# Side-chain swaps in a minibinder against an anti-sigma factor antagonist

The target is an anti-sigma factor antagonist from the Terrabacteria group.

Target sequence: MNSSIRVIEPSGLFDSTQAPKFCHDIEQLLNNKVVTIVVDFKDVTFMDSSGLGALVQSLKITRATGVKLLLCSFNDQLKMLFELTGMDQVFEIFSGREELEQKIDPFSPNSD

Starting binder sequence: MEEEREEEPEEERENEEELERLRRRLREARKKFRRVVKEYLSSGNEEDKKEIYSLIDLLLRTLEELLSLLRAARRSR

A model of the two together, with the target as the first chain:
Amino acid sequence: MNSSIRVIEPSGLFDSTQAPKFCHDIEQLLNNKVVTIVVDFKDVTFMDSSGLGALVQSLKITRATGVKLLLCSFNDQLKMLFELTGMDQVFEIFSGREELEQKIDPFSPNSD
Amino acid sequence: MEEEREEEPEEERENEEELERLRRRLREARKKFRRVVKEYLSSGNEEDKKEIYSLIDLLLRTLEELLSLLRAARRSR
């Protein structure tokens, strides 16, 4: 994995208690010349309106700086929420980290 | 008394009408939400952010009402 890709792994309830920290983490990563931010929801069990709102705000901020925001590892509740809101057509969503990593950079960096 | 019969055809019709109203409301809210998000992403207008949160809440509340009605309809069968 090259150093321009960074991963955020939220856990538990992705809600109003986590949304401010998540947005802060996005801003910190943007200050460090990232190219791609991956949000891995493997350990997230539930998302509410505050969580989705934070993701939409994060998408706006990352687009404004030319940084890609990629999501992966949705459980059934997250899949339903995104389908309900139509946000599955706005965000780039992958089944898991393996699928995402092969699409982004299928080749290992060569020493030379 | 046996005047509280839940299986009346009128009650089933009322449930179906309310279900259709909720589905329609959900579709309309979803369309508006997608439009507001698209504008927020392209324009950067901070006032649209408030509307985005409001529309998400509306979508989730409408879904909860729909699920509650479906659960009640199955119980009355």

Every structure and binding outcome described here is computed, not measured.

## Trial 1: R30K and L41F

The swaps R30K and L41F, both in the binder's first helix, are predicted to impair binding severely. In the starting design, binder Arg30 hydrogen-bonds to the backbone of target Glu83 and Leu84 and lies against Leu84 and Thr85. Binder Leu41 rests on target Leu59 and Lys60. The variant cannot be placed reliably on the target, so no new contacts explain why these fairly conservative swaps fare so poorly together. The starting design remains the incumbent, the best design so far.

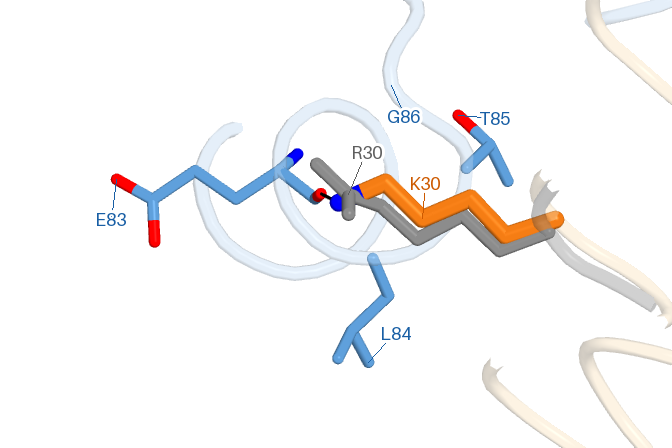
The R30K swap beside target Glu83, Leu84 and Thr85, with the old side chain in gray, the new one in orange and target residues in blue. These views use one predicted model apiece and draw its polar contacts as dashes; the text goes by what most predictions agree on, which may be fewer bonds.

## Trial 2: L41R and L63F

With L41R and L63F, predicted binding is far weaker, and the incumbent stands. The first swap puts a charge where leucine met target Leu59 and Lys60. The second enlarges a side chain in the binder's second helix that touched target Leu84. Burying the charge or crowding the ring could be costly, but the model finds no dependable arrangement, and neither swap can be singled out.

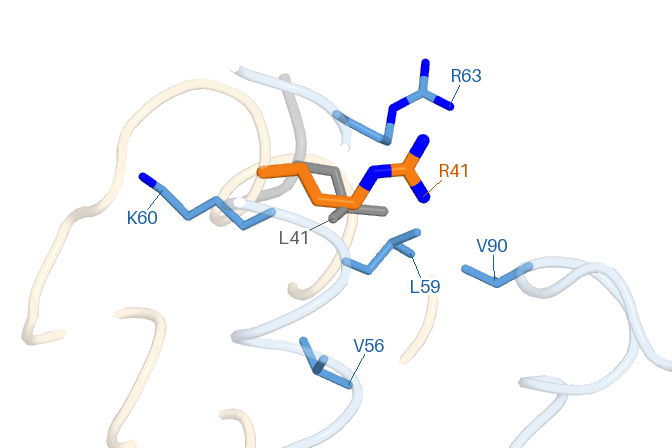
The L41R swap with target Val56, Leu59, Lys60, Arg63 and Val90.

## Trial 3: L26N and Y53F

The pair L26N and Y53F is expected to reduce affinity and is dropped. Binder Leu26, in the first helix, leans on target Leu84, while binder Tyr53, in the second, covers target Gly53. Asparagine brings a polar amide to a nonpolar contact, and phenylalanine keeps the ring but loses the hydroxyl. The variant's placement is uncertain, which leaves the cause open.

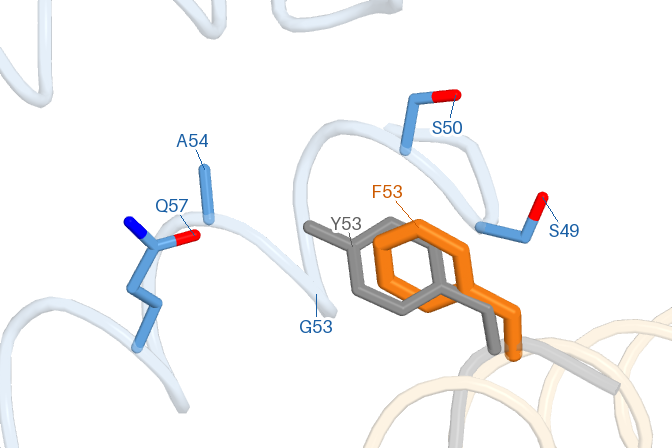
The Y53F swap with target Ser49, Gly53 and Gln57.

## Trial 4: L26A and L63M

Together, L26A and L63M are predicted to be tolerated, with no clear gain, so the incumbent stays. Binder Ala26 loses steady contact with target Leu84, whereas binder Met63 touches that residue as leucine did. The contact from position 26 therefore seems dispensable, unless methionine compensates for its loss.

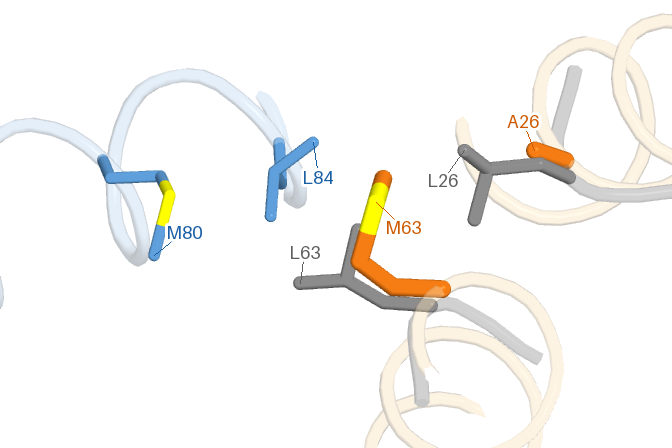
The L63M and L26A swaps with target Met80 and Leu84.

## Trial 5: I56T and S76A

A binder carrying I56T and S76A, both in the second helix, is more likely to bind, by the model, and becomes the incumbent. Binder Thr56 sits against target Ser49 and Leu52, just as isoleucine did. Position 76 has no lasting target contact before or after. Elsewhere, binder Phe33 now reaches target Leu52, and binder Leu63 reaches target Met80.

Threonine keeps isoleucine's branched shape but is smaller and more polar, which may suit a neighboring serine and let the helices settle closer. Alanine favors helix formation, however, so either swap could contribute.

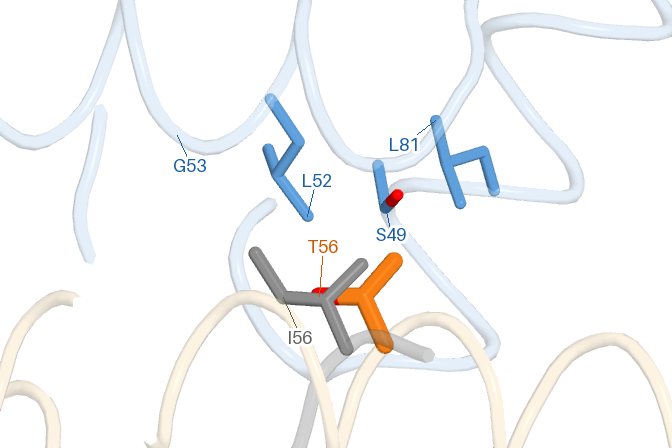
The I56T swap with target Ser49, Leu52, Gly53 and Leu81.

## Trial 6: L41K and Y53E

Combining L41K with Y53E is predicted to be highly damaging, and neither is kept. In the incumbent, binder Leu41 meets target Leu59 and Lys60, and binder Tyr53 lies over target Gly53. Both swaps introduce charge, and the new lysine may be repelled by target Lys60. This remains an inference, since the variant has no trustworthy modelled position.

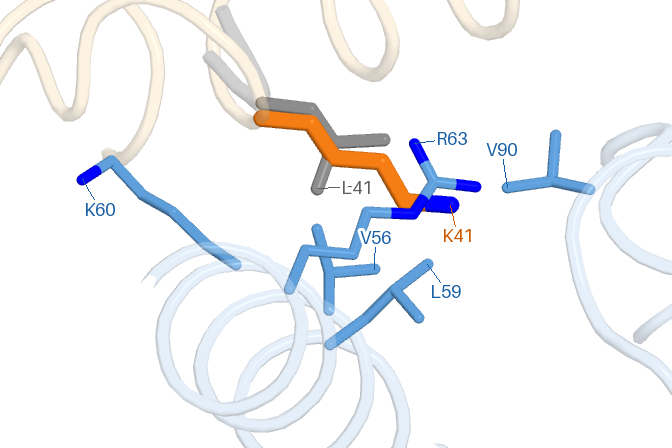
The L41K swap, with the variant laid onto the earlier design's pose, near target Leu59, Lys60 and Arg63.

## Trial 7: Y40R and K49V

Predicted binding is much weaker after Y40R and K49V, leaving the incumbent in place. Binder Tyr40, in the first helix, spreads across target Val56, Gln57 and Lys60. Binder Lys49, in the second, hydrogen-bonds to that same Gln57. Arginine replaces an aromatic face with a positive charge near a target lysine, and valine's side chain cannot hydrogen-bond. Either loss might explain why no convincing complex emerges.

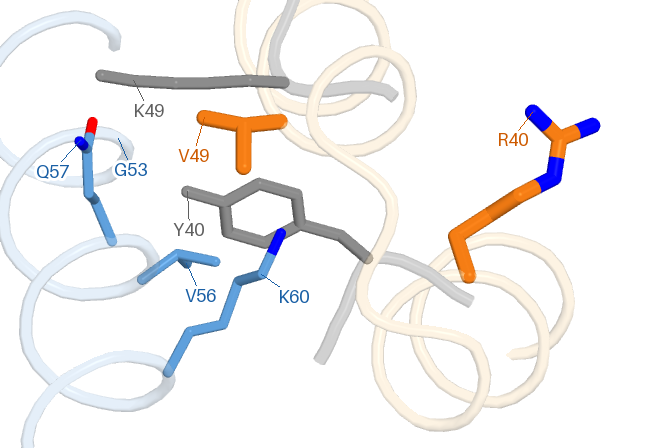
The K49V and Y40R swaps with target Gly53, Val56, Gln57 and Lys60.

## Trial 8: L41K and L63V

The swaps L41K and L63V are expected to reduce affinity sharply and are discarded. Valine shortens the binder side chain that spanned target Met80 and Leu84, while lysine again replaces the leucine facing target Leu59 and Lys60. The new contacts cannot be read with confidence. Still, a positive charge at binder position 41 has now accompanied a large predicted loss with three different partner swaps, which casts suspicion on it.

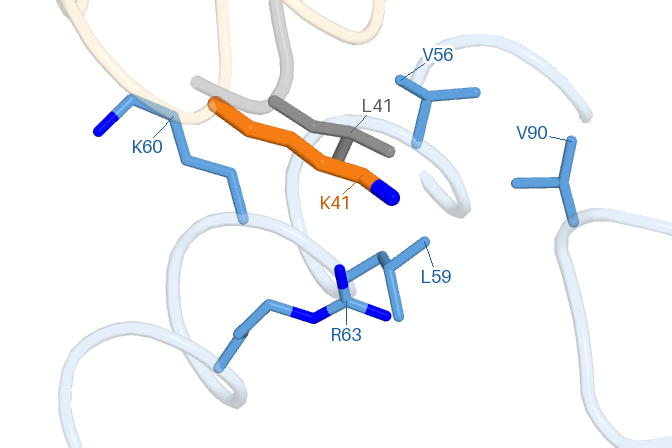
The L41K swap with target Val56, Leu59, Lys60, Arg63 and Val90.

## Trial 9: F33S and Y40E

With F33S and Y40E, the design is far less likely to bind, by the model, and the incumbent holds. Binder Phe33, in the first helix, occupies a largely nonpolar patch formed by target Leu52, Thr85 and Met87. Binder Tyr40 covers target Val56, Gln57 and Lys60. Trading these rings for a small polar group and an acid plausibly removes much of the buried surface, although the model settles on no reliable complex and the two effects cannot be separated.

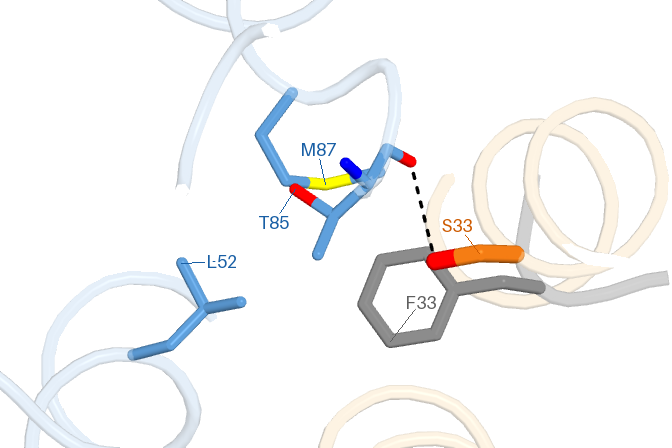
The F33S swap with target Leu52, Thr85 and Met87.

## Trial 10: R30N and D57N

Introducing R30N and D57N is predicted to impair binding, so both are set aside. Binder Asn30 retains the hydrogen bond to the backbone of target Leu84 but gives up arginine's packing along Leu84, Thr85 and Gly86. In the second helix, binder Asn57 hydrogen-bonds to target Ser49 as aspartate did. Since these bonds survive, the lost packing or the removal of the charges is the likelier cause.

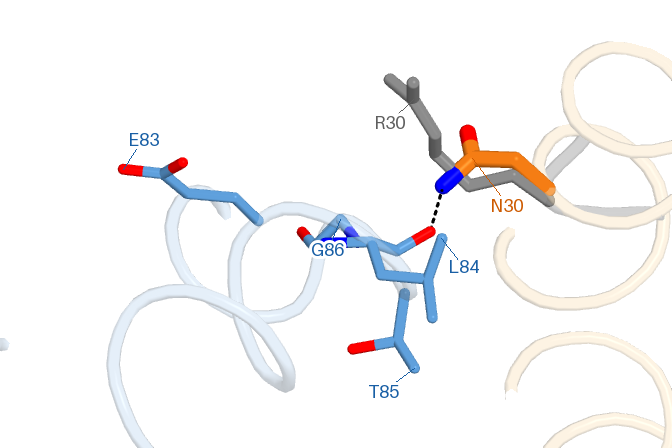
The R30N swap with target Glu83, Leu84, Thr85 and Gly86.

## Trial 11: L63H

The single swap L63H is expected to enhance affinity, and it joins the incumbent. Binder His63 touches target Met80 and Leu84, as leucine did, while binder Phe33 slips away from target Leu52. The gain belongs to this swap, but the contacts do not explain it. Perhaps the flat ring covers the nonpolar target side chains while leaving its nitrogens accessible to water.

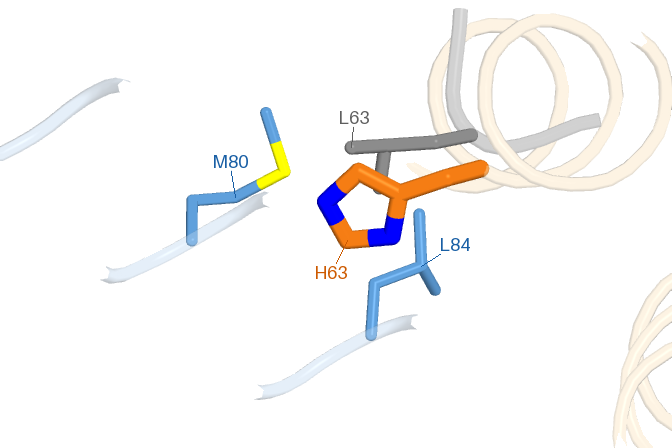
The L63H swap with target Met80 and Leu84.

## Trial 12: L26M

Predicted binding is essentially unchanged by L26M, and the incumbent keeps its leucine. Binder Met26 only grazes target Leu84, against which leucine rested. Binder Tyr53 picks up target Ser49, while binder Leu59 loses target Leu84. As with alanine in trial 4, loosening the contact at position 26 appears to cost little.

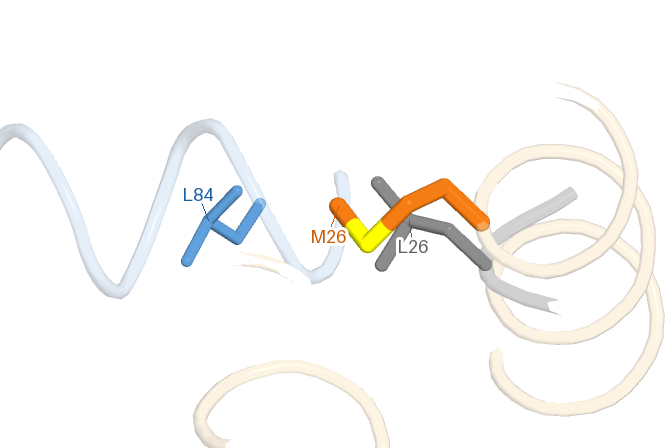
The L26M swap with target Leu84.

## Trial 13: Y40H

On its own, Y40H is predicted to be damaging, and it is not retained. Binder His40 still touches target Lys60 and forms a hydrogen bond to Gln57, but it lacks tyrosine's packing against Val56 and Gln57. Binder Lys49 also loses its hydrogen bond to target Gln57, and binder His63 parts from target Met80.

Other contacts appear: binder Phe33 meets target Leu52, binder Val37 meets target Val56, and the backbone of binder Gly44 hydrogen-bonds to target Lys60. They apparently do not compensate, suggesting that tyrosine's broad coverage matters more than the new polar links.

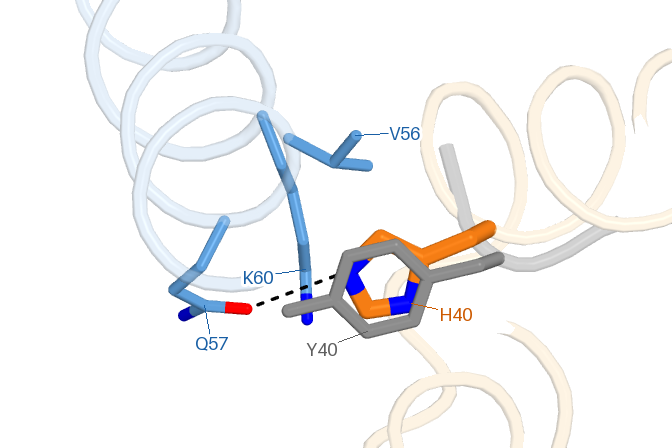
The Y40H swap with target Val56, Gln57 and Lys60.

## Trial 14: R30K and L59M

Pairing R30K with L59M is predicted to improve binding, and both enter the incumbent. Where binder Arg30 hydrogen-bonded to the backbone of target Leu84, Lys30 bonds to that of target Glu83 and lies against Thr85. These target residues end a helix, where exposed carbonyls suit a positively charged donor. Binder Met59, in the second helix, keeps leucine's contacts with target Leu84 and Thr85, and binder Phe33 regains target Leu52.

Flexible methionine may ease the fit, but credit cannot be divided. R30K also belonged to the damaging pair in trial 1, so the accompanying residues seem to matter.

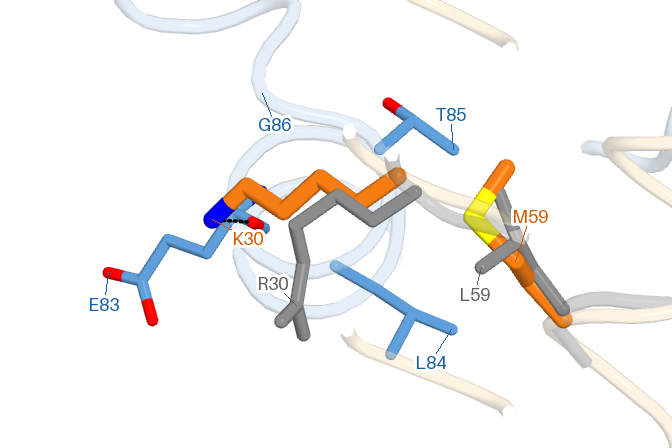
The R30K and L59M swaps with target Glu83, Leu84, Thr85 and Gly86.

## Trial 15: Y53K and D57A

The swaps Y53K and D57A leave expected affinity about level, and the incumbent is unchanged. Binder Lys53 rests on target Ser49, whereas tyrosine covered target Gly53. Binder Ala57 loses the hydrogen bond to target Ser49 and scarcely reaches it, and binder Phe33 loses target Leu52. Neither the ring at position 53 nor this hydrogen bond looks essential, although lysine's new contact may offset their loss.

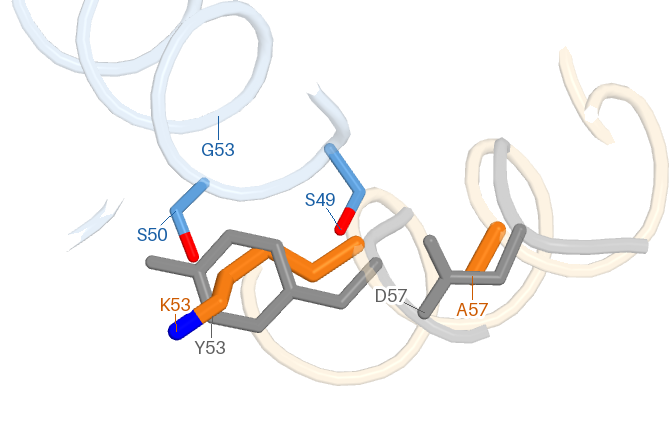
The Y53K and D57A swaps with target Ser49, Ser50 and Gly53.

## Trial 16: M1S and L41F

M1S and L41F are predicted to be tolerated, without an advantage that would displace the incumbent. Binder position 1, in a terminal loop, has no stable target contact in either form. Binder Phe41 keeps target Leu59 and Lys60, extends to Val56 and Arg63, and hydrogen-bonds through its backbone to Lys60. The wider contact brings no predicted gain, but the ring fits here, so bulk alone is an unlikely explanation for trial 1.

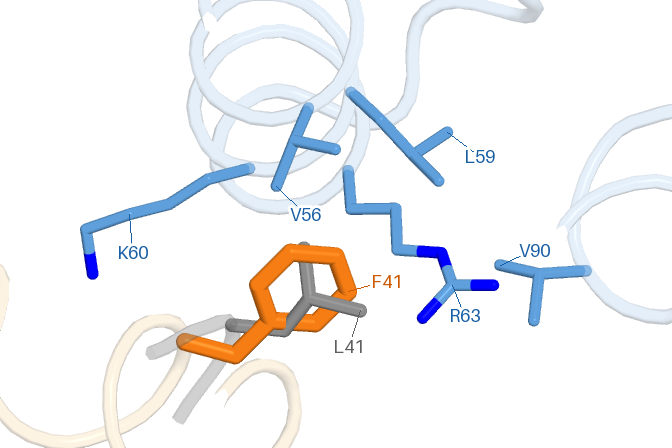
The L41F swap with target Val56, Leu59, Lys60, Arg63 and Val90.

## The resulting design

The best design is the incumbent from trial 14, carrying R30K, I56T, L59M, L63H and S76A. Its predicted binding is far stronger than that of the starting design, and its interface is modelled with confidence.

Final binder sequence: MEEEREEEPEEERENEEELERLRRRLREAKKKFRRVVKEYLSSGNEEDKKEIYSLTDLMLRTHEELLSLLRAARRAR

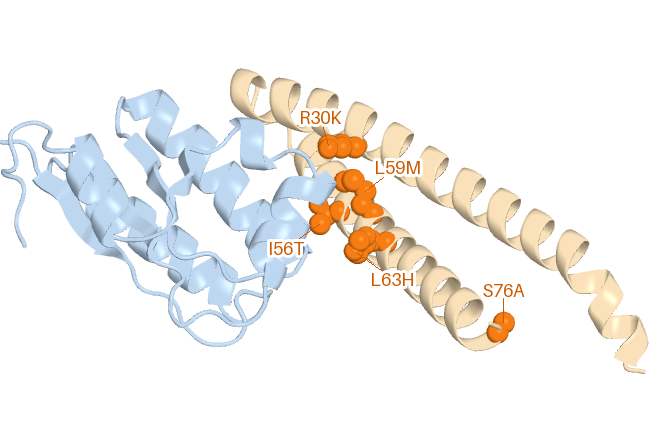
The whole final complex, with the target in pale blue, the binder in pale orange and side chains that differ from the start as orange spheres.

## What this target wants from a binder

Along the binder's first helix, the predictions favor aromatic and nonpolar side chains: Phe33 against target Leu52, Thr85 and Met87, Val37 against target Met87, Tyr40 across target Val56, Gln57 and Lys60, and Leu41 against target Leu59 and Lys60. Of these, only Tyr40 is tested alone. Phenylalanine can also serve at position 41 in the final background. Position 30 appears to suit a long, positive side chain that reaches the target backbone at Glu83 or Leu84.

On the second helix, the predictions favor histidine over leucine at position 63, facing target Met80 and Leu84. Binder Thr56 near target Ser49 and Leu52, and binder Met59 near target Leu84 and Thr85, are each favored as part of a pair. Binder Lys49 supplies a hydrogen bond to target Gln57, and the untested Leu60 covers target Met80 and Leu81. Binder positions 26, 53 and 57 accept some substitutions, though each also appears in an unfavorable pair.

The predictions argue against histidine at binder position 40 and, on evidence from paired swaps, against a charge there, a positive charge at 41, or a short polar residue at 30 or 33. Preserving broad packing appears to matter more to predicted binding than adding hydrogen bonds.